The target is 2-iminobutanoate/2-iminopropanoate deaminase from Acetobacteraceae, possibly a single domain of it, and the binder is a 123-residue nanobody. All structures and binding effects described here come from prediction, with none measured in a laboratory.

Target sequence: MPREVVKSAECAPTPNFFSQAVKVNGMVFVSGQLSRDAAGTVIGKGDMAAQTRQVIANLQSVLRAAGGDLRHIVKLTAFMTDMSRAPEAWAVREEFFAGHPPASTGVQVQRLTHPDFMIEMEAIAVIDE

Starting binder, numbered sequentially rather than by an antibody scheme: QVQLVETGGGLVQAGGSLRLSCVASGGTDRINIVGWFRQAPGKERDFVAGILRRKPYTYYQDSVKGRFTISRDNAKNTVYLQMNSLKPEDTAVYYCKADLPSGGKVVPDNIVWGRGTLVTVSS

The site spans two helical stretches of the target, around A49 to A57 and S84 to F96, and a loop carrying K45 and D47. In the starting complex, binder K55, K97 and D99 form salt bridges with target E94, D47 and R53, respectively. Binder Y57 and Y59 rest against target P87. Substitutions always refer to the binder, and each candidate is built on and compared with the current lead, initially the starting design.

## Candidate 1: S102M

The substitution S102M is predicted to reduce affinity. In CDR3, binder S102 hydrogen-bonds to target E95 through both backbone and side chain. Methionine is longer and has no hydroxyl to offer a carboxylate, which may explain the decline, although the candidate has no reliable pose to confirm this. The starting design remains the current lead.

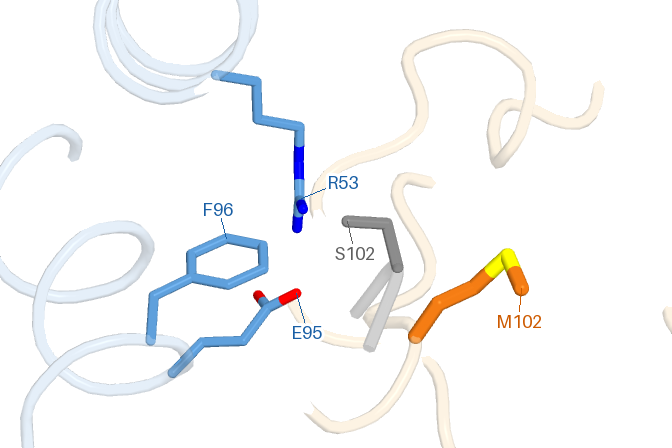
S102M beside target R53, E95 and F96, with the old side chain gray, the new one orange and target residues blue. Each close-up shows one of several predicted models, with close polar atoms joined by dashes; only those that persist from model to model count as bonds in the text.

## Candidate 2: D99E

D99E leaves the binder with a looser predicted hold on the target. Binder D99, in CDR3, pairs with target R53, and glutamate keeps the charge while adding a methylene group. The model cannot place this candidate with confidence, but the result suggests that reach matters here as well as charge. The substitution is dropped.

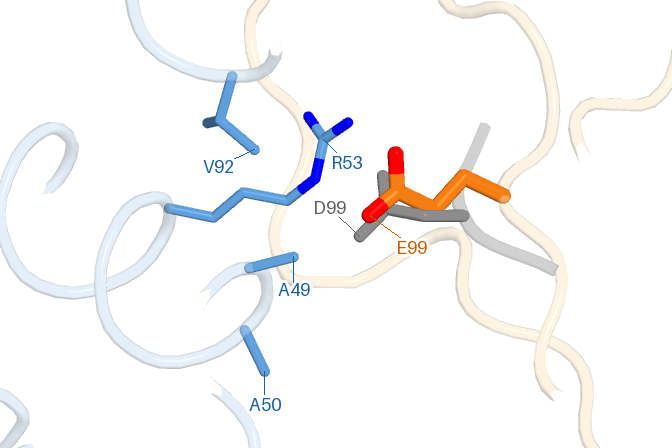
D99E, with the variant laid onto the earlier pose, near target A49, A50, R53 and V92.

## Candidate 3: D99N and S102G

If D99N and S102G were made together, binding would probably improve. Binder N99 exchanges the salt bridge to target R53 for a hydrogen bond to target D47, while G102 makes no persistent contact. Binder D109 takes over the pairing with target R53, and binder Y59 gains packing on target R85. Several contacts lapse, including that of binder I33 with target A91.

Asparagine is about the size of aspartate and glycine frees the backbone, so the loop may settle more comfortably. Neither can be credited alone, and both pass into the new current lead.

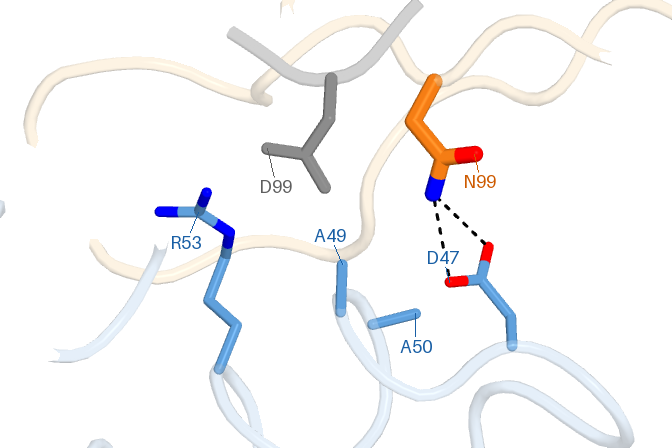
D99N among target D47, A49, A50 and R53.

## Candidate 4: N99Y, G102S and V107I

Introducing N99Y, G102S and V107I into CDR3 lowers predicted affinity. In the current lead, binder N99 hydrogen-bonds to target D47, G102 has no lasting partner and V107 only grazes target R53. No dependable pose emerges for the candidate. Crowding by tyrosine at 99 is plausible, but the effects cannot be separated, and none of the substitutions is kept.

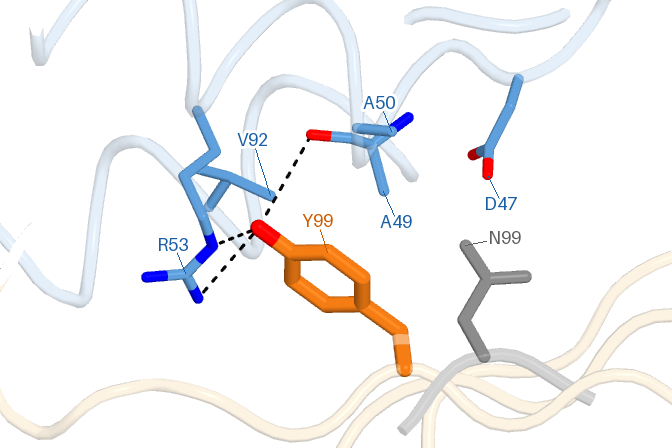
N99Y near target D47, A49, A50, R53 and V92.

## Candidate 5: N32Y and Y59L

N32Y and Y59L, applied together, yield a binder predicted to be much looser. Binder N32, in CDR1, lies at the edge of target A91 and E95. Binder Y59, in CDR2, covers target S84, R85, P87 and E88 and hydrogen-bonds to E88. Leucine offers neither a flat ring nor a polar group, while tyrosine adds bulk at 32. With the pose uncertain, either could be responsible, and the current lead stands.

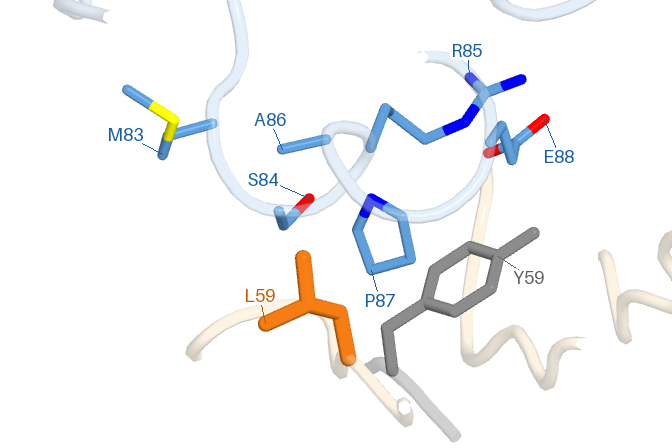
Y59L against the target stretch from M83 to E88.

## Candidate 6: P101R

All told, the P101R variant is predicted to bind more strongly. Binder P101, in CDR3, only brushes target R53, and arginine makes similarly light contact with target R53 and E95. Elsewhere, binder I33 regains target A91, N99 packs on target A49 and framework E44 pairs with target K45, while the bridge from binder D109 to target R53 disappears.

Removing proline may relax the loop, and a positive charge may suit nearby target E95, although no salt bridge forms there. P101R joins the current lead.

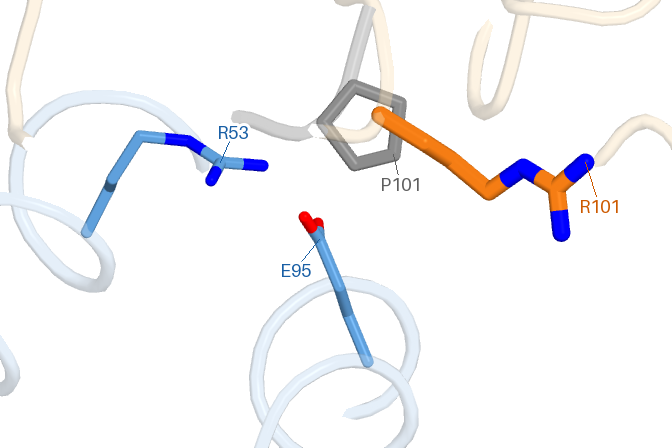
P101R near target R53 and E95, with the old binder laid onto the new pose.

## Candidate 7: Y59W

The predicted effect of Y59W is reduced affinity. Tryptophan retains tyrosine's packing on target P87 and E88 and hydrogen-bonds to E88, but gives up target R85. The bridge from binder E44 to target K45 and the packing of binder L52 on target A91 also vanish. In this background, the larger ring seems to cost more than it gains, and Y59 stays.

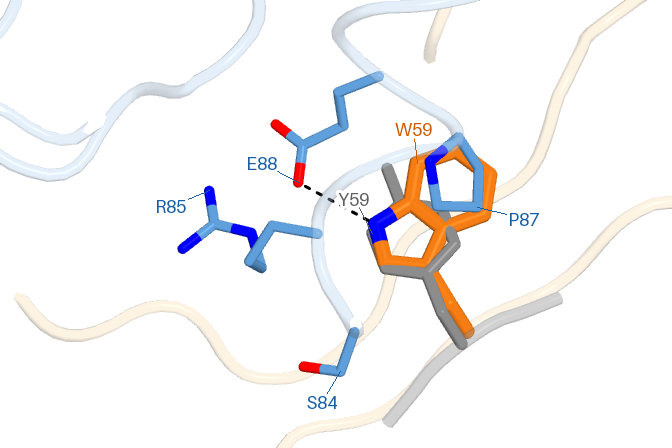
Y59W beside target S84, R85, P87 and E88.

## Candidate 8: L52M and Y59H

L52M with Y59H loosens the binder's modelled hold on the target. In CDR2, position 52 moves from target A91 to P87, and histidine at 59 keeps only target R85. Binder Y57 picks up target P87 and E88, but binder I33 loses target A91. The smaller ring and the uncovered alanine may both contribute, and the pair is discarded.

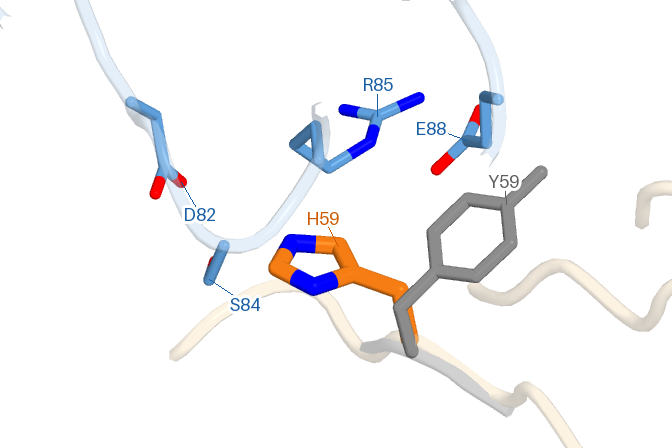
Y59H near target D82, S84, R85 and E88, with the old binder laid onto the new pose.

## Candidate 9: G102Y, V106S and I111K

Were G102Y, V106S and I111K made, binding would probably be severely compromised. In the current lead, binder G102 makes a backbone hydrogen bond to target E95, V106 packs on target A57, and I111 skims target D47 and A50. The candidate has no trustworthy pose. Bulk at 102, lost hydrophobic surface at 106 and a new charge at 111 are all possible causes. None is carried forward.

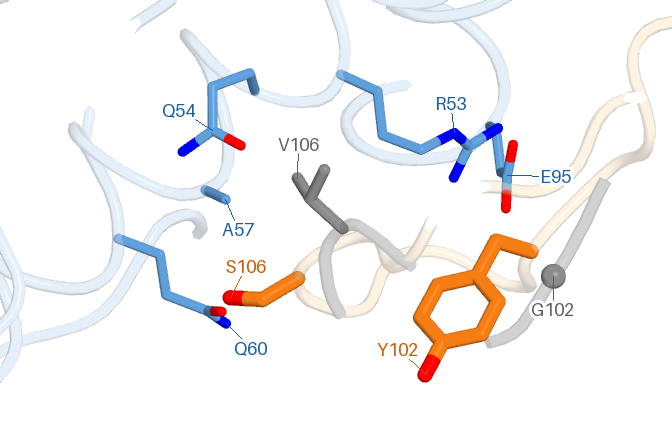
V106S and G102Y, with the variant laid onto the earlier pose, near target R53, Q54, A57, Q60 and E95.

## Candidate 10: N99R and R101L

Introducing N99R and R101L sharply lowers predicted affinity. Binder N99 sits against target A49 and hydrogen-bonds to target D47, while R101 lightly touches target R53 and E95. Arginine at 99 would put a long, positive side chain near target R53, and leucine removes the charge near target E95. These remain inferences because the pose is unresolved. The current lead is unchanged.

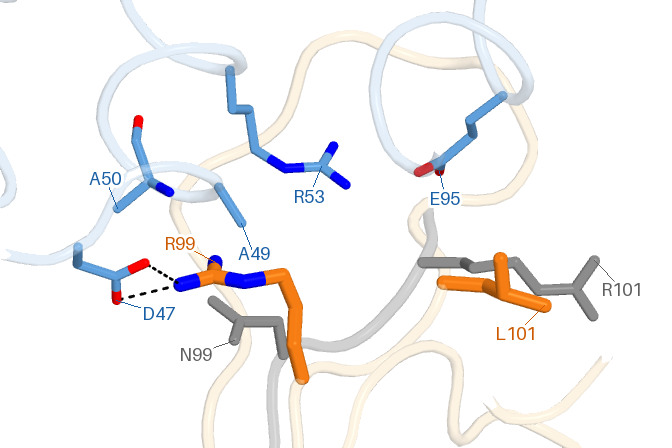
N99R and R101L among target D47, A49, A50, R53 and E95.

## Candidate 11: V107K

Applied to the current lead, V107K yields a tighter predicted binder. Neither valine nor lysine at this CDR3 position keeps contact with the target. Its neighbors shift instead: binder K105 settles on target A57, and binder V106 moves from there to target I43 and A50. Lysine may suit an exposed position and alter the loop's shape, but its own contacts do not explain the gain. V107K is retained.

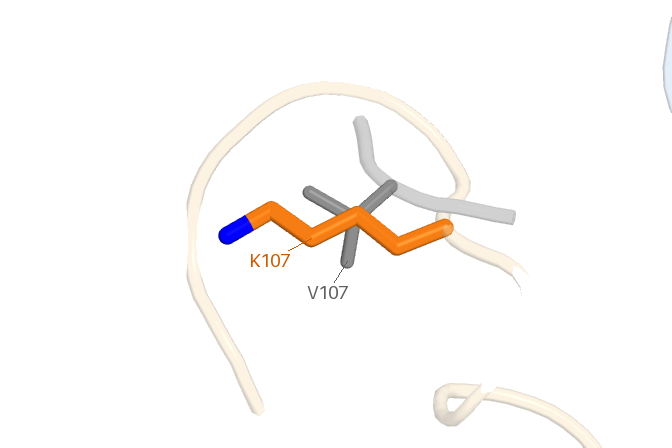
V107K, with no target residue close enough to be drawn.

## Candidate 12: Y59W, N99D and N110A

Overall, the variant with Y59W, N99D and N110A is predicted to bind far more weakly. Binder W59 trades target R85 for a hydrogen bond to target E88. Binder D99 bridges to target R53 instead of bonding to target D47, and A110 packs on that arginine, which N110 only grazed.

Binder V106 gains target A57 and F96, and I111 gains target A50, while binder L52, G102 and K105 lose contacts. These exchanges do not account for so large a decline. The candidate is set aside.

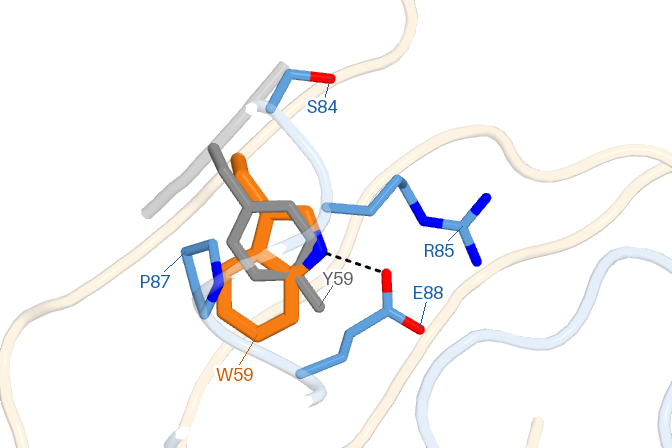
Y59W near target S84, R85, P87 and E88.

## Candidate 13: Y57R

Y57R is classed by prediction as affinity-reducing. In the current lead, binder Y57 in CDR2 packs on target W90, whereas arginine lies on target P87. Binder G102 also loses its backbone bond to target R53, and V106 leaves target A50. An aromatic ring probably suits this nonpolar patch better than a flexible, charged chain. Y57 stays.

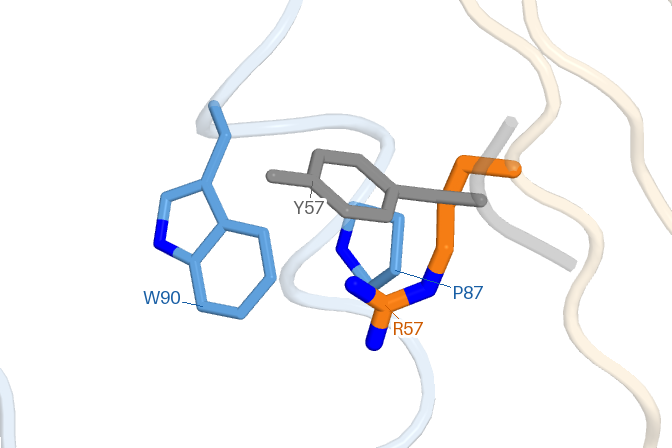
Y57R beside target P87 and W90.

## Candidate 14: K105R and P108W

K105R and P108W leave the expected hold on the target looser. Binder K105 hydrogen-bonds to the backbone of target E10 and packs on target Q54 and A57, all of which R105 exchanges for a backbone bond to target R53. Binder W108 covers target I43, A50 and Q54, where proline had no steady contact.

However, binder V106 loses target I43 and A50, and G102 loses its bond to target R53. The new CDR3 contacts appear merely to displace existing ones, and neither substitution is kept.

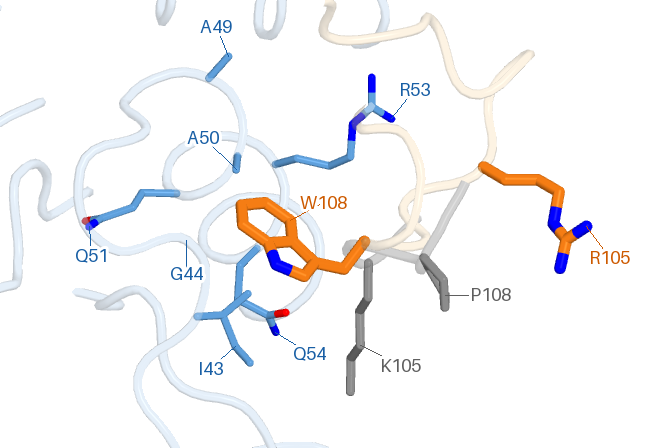
K105R and P108W near target I43, A50, R53 and Q54, with the old binder laid onto the new pose.

## Candidate 15: Y59W, N99D and I111N

With Y59W, N99D and I111N in place, binding would probably be improved. As in candidate 12, binder W59 hydrogen-bonds to target E88, D99 bridges to target R53, and V106 packs on target A57 and F96, with the same losses at binder L52, G102 and K105. Binder N111 packs on target A50, which isoleucine barely reached in the current lead, and binder G104 gains a backbone bond to target E95.

The two candidates differ only at 110 and 111, so keeping N110, introducing N111, or both accounts for their opposite outcomes. These asparagines may help shape CDR3. All three substitutions enter the current lead.

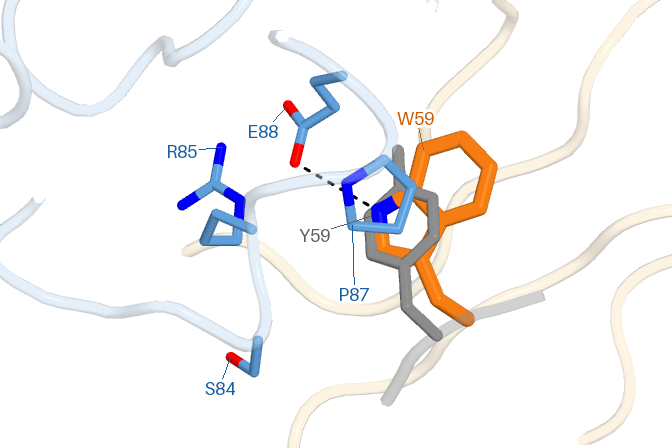
Y59W alongside target S84, R85, P87 and E88.

## Candidate 16: N32V, Y57I and D99S

Introducing N32V, Y57I and D99S greatly lowers predicted affinity. Valine cannot make the hydrogen bond from binder N32 to the backbone of target A91, and serine loses the bridge to target R53 and scarcely reaches target A49. Isoleucine at 57 still packs on target P87. Binder G103 and G104 lose their bonds to target E95, and N111 leaves target A50. The lost polar anchors are a likely cause, though no single substitution is isolated. The current lead stands.

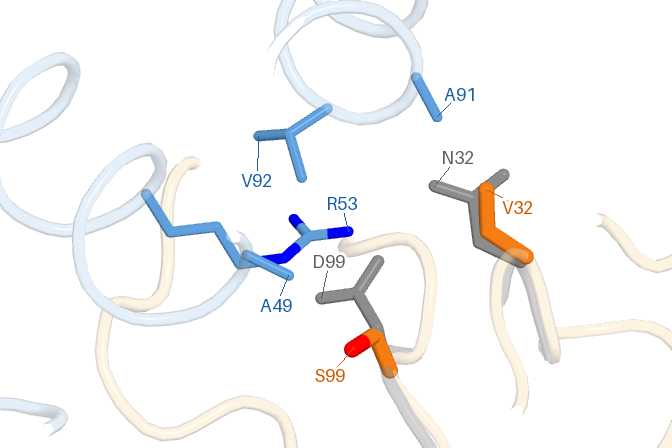
D99S and N32V near target A49, R53, A91 and V92.

## The resulting design

Candidate 15 is the best overall, with a confidently modelled interface and far better predicted binding than the start. It carries Y59W, P101R, S102G, V107K and I111N, with position 99 back at aspartate.

Final binder sequence: QVQLVETGGGLVQAGGSLRLSCVASGGTDRINIVGWFRQAPGKERDFVAGILRRKPYTWYQDSVKGRFTISRDNAKNTVYLQMNSLKPEDTAVYYCKADLRGGGKVKPDNNVWGRGTLVTVSS

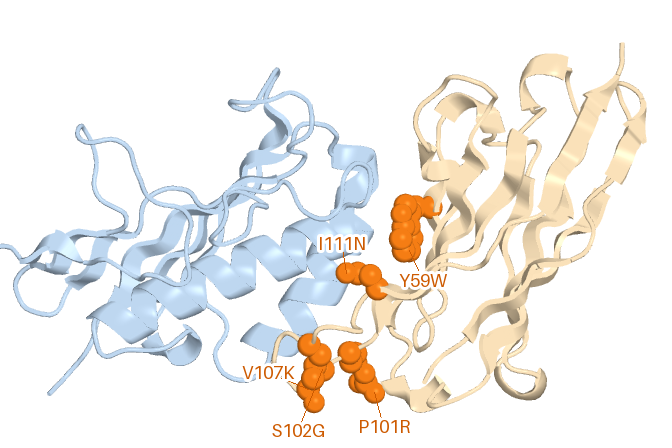
The final complex, with the target pale blue, the binder pale orange and side chains that differ from the start as orange spheres.

## What the target wants

The predictions favor complementary charges, with binder E44, K55, K97 and D99 facing target K45, E94, D47 and R53, respectively. Position 99 suits aspartate or asparagine, depending on background. In CDR3, they favor arginine at 101, lysine at 107 and glycines at 102 to 104, whose backbones bond to target E95. Binder V106 supplies a hydrophobic side chain for target A57 and F96, while asparagines at 110 and 111 rest on target R53 and A50.

Around target R85 to A91, the predictions favor binder N32 for hydrogen bonding, I33 and F47 for packing, and large aromatic rings at 57 and 59, with tryptophan at 59 appearing in an improvement only alongside N99D and I111N. They disfavor longer side chains at 99, bulk at 102 and arginine at 57. Candidates with serine at 99, or leucine or histidine at 59, also fare worse, although each carries other substitutions.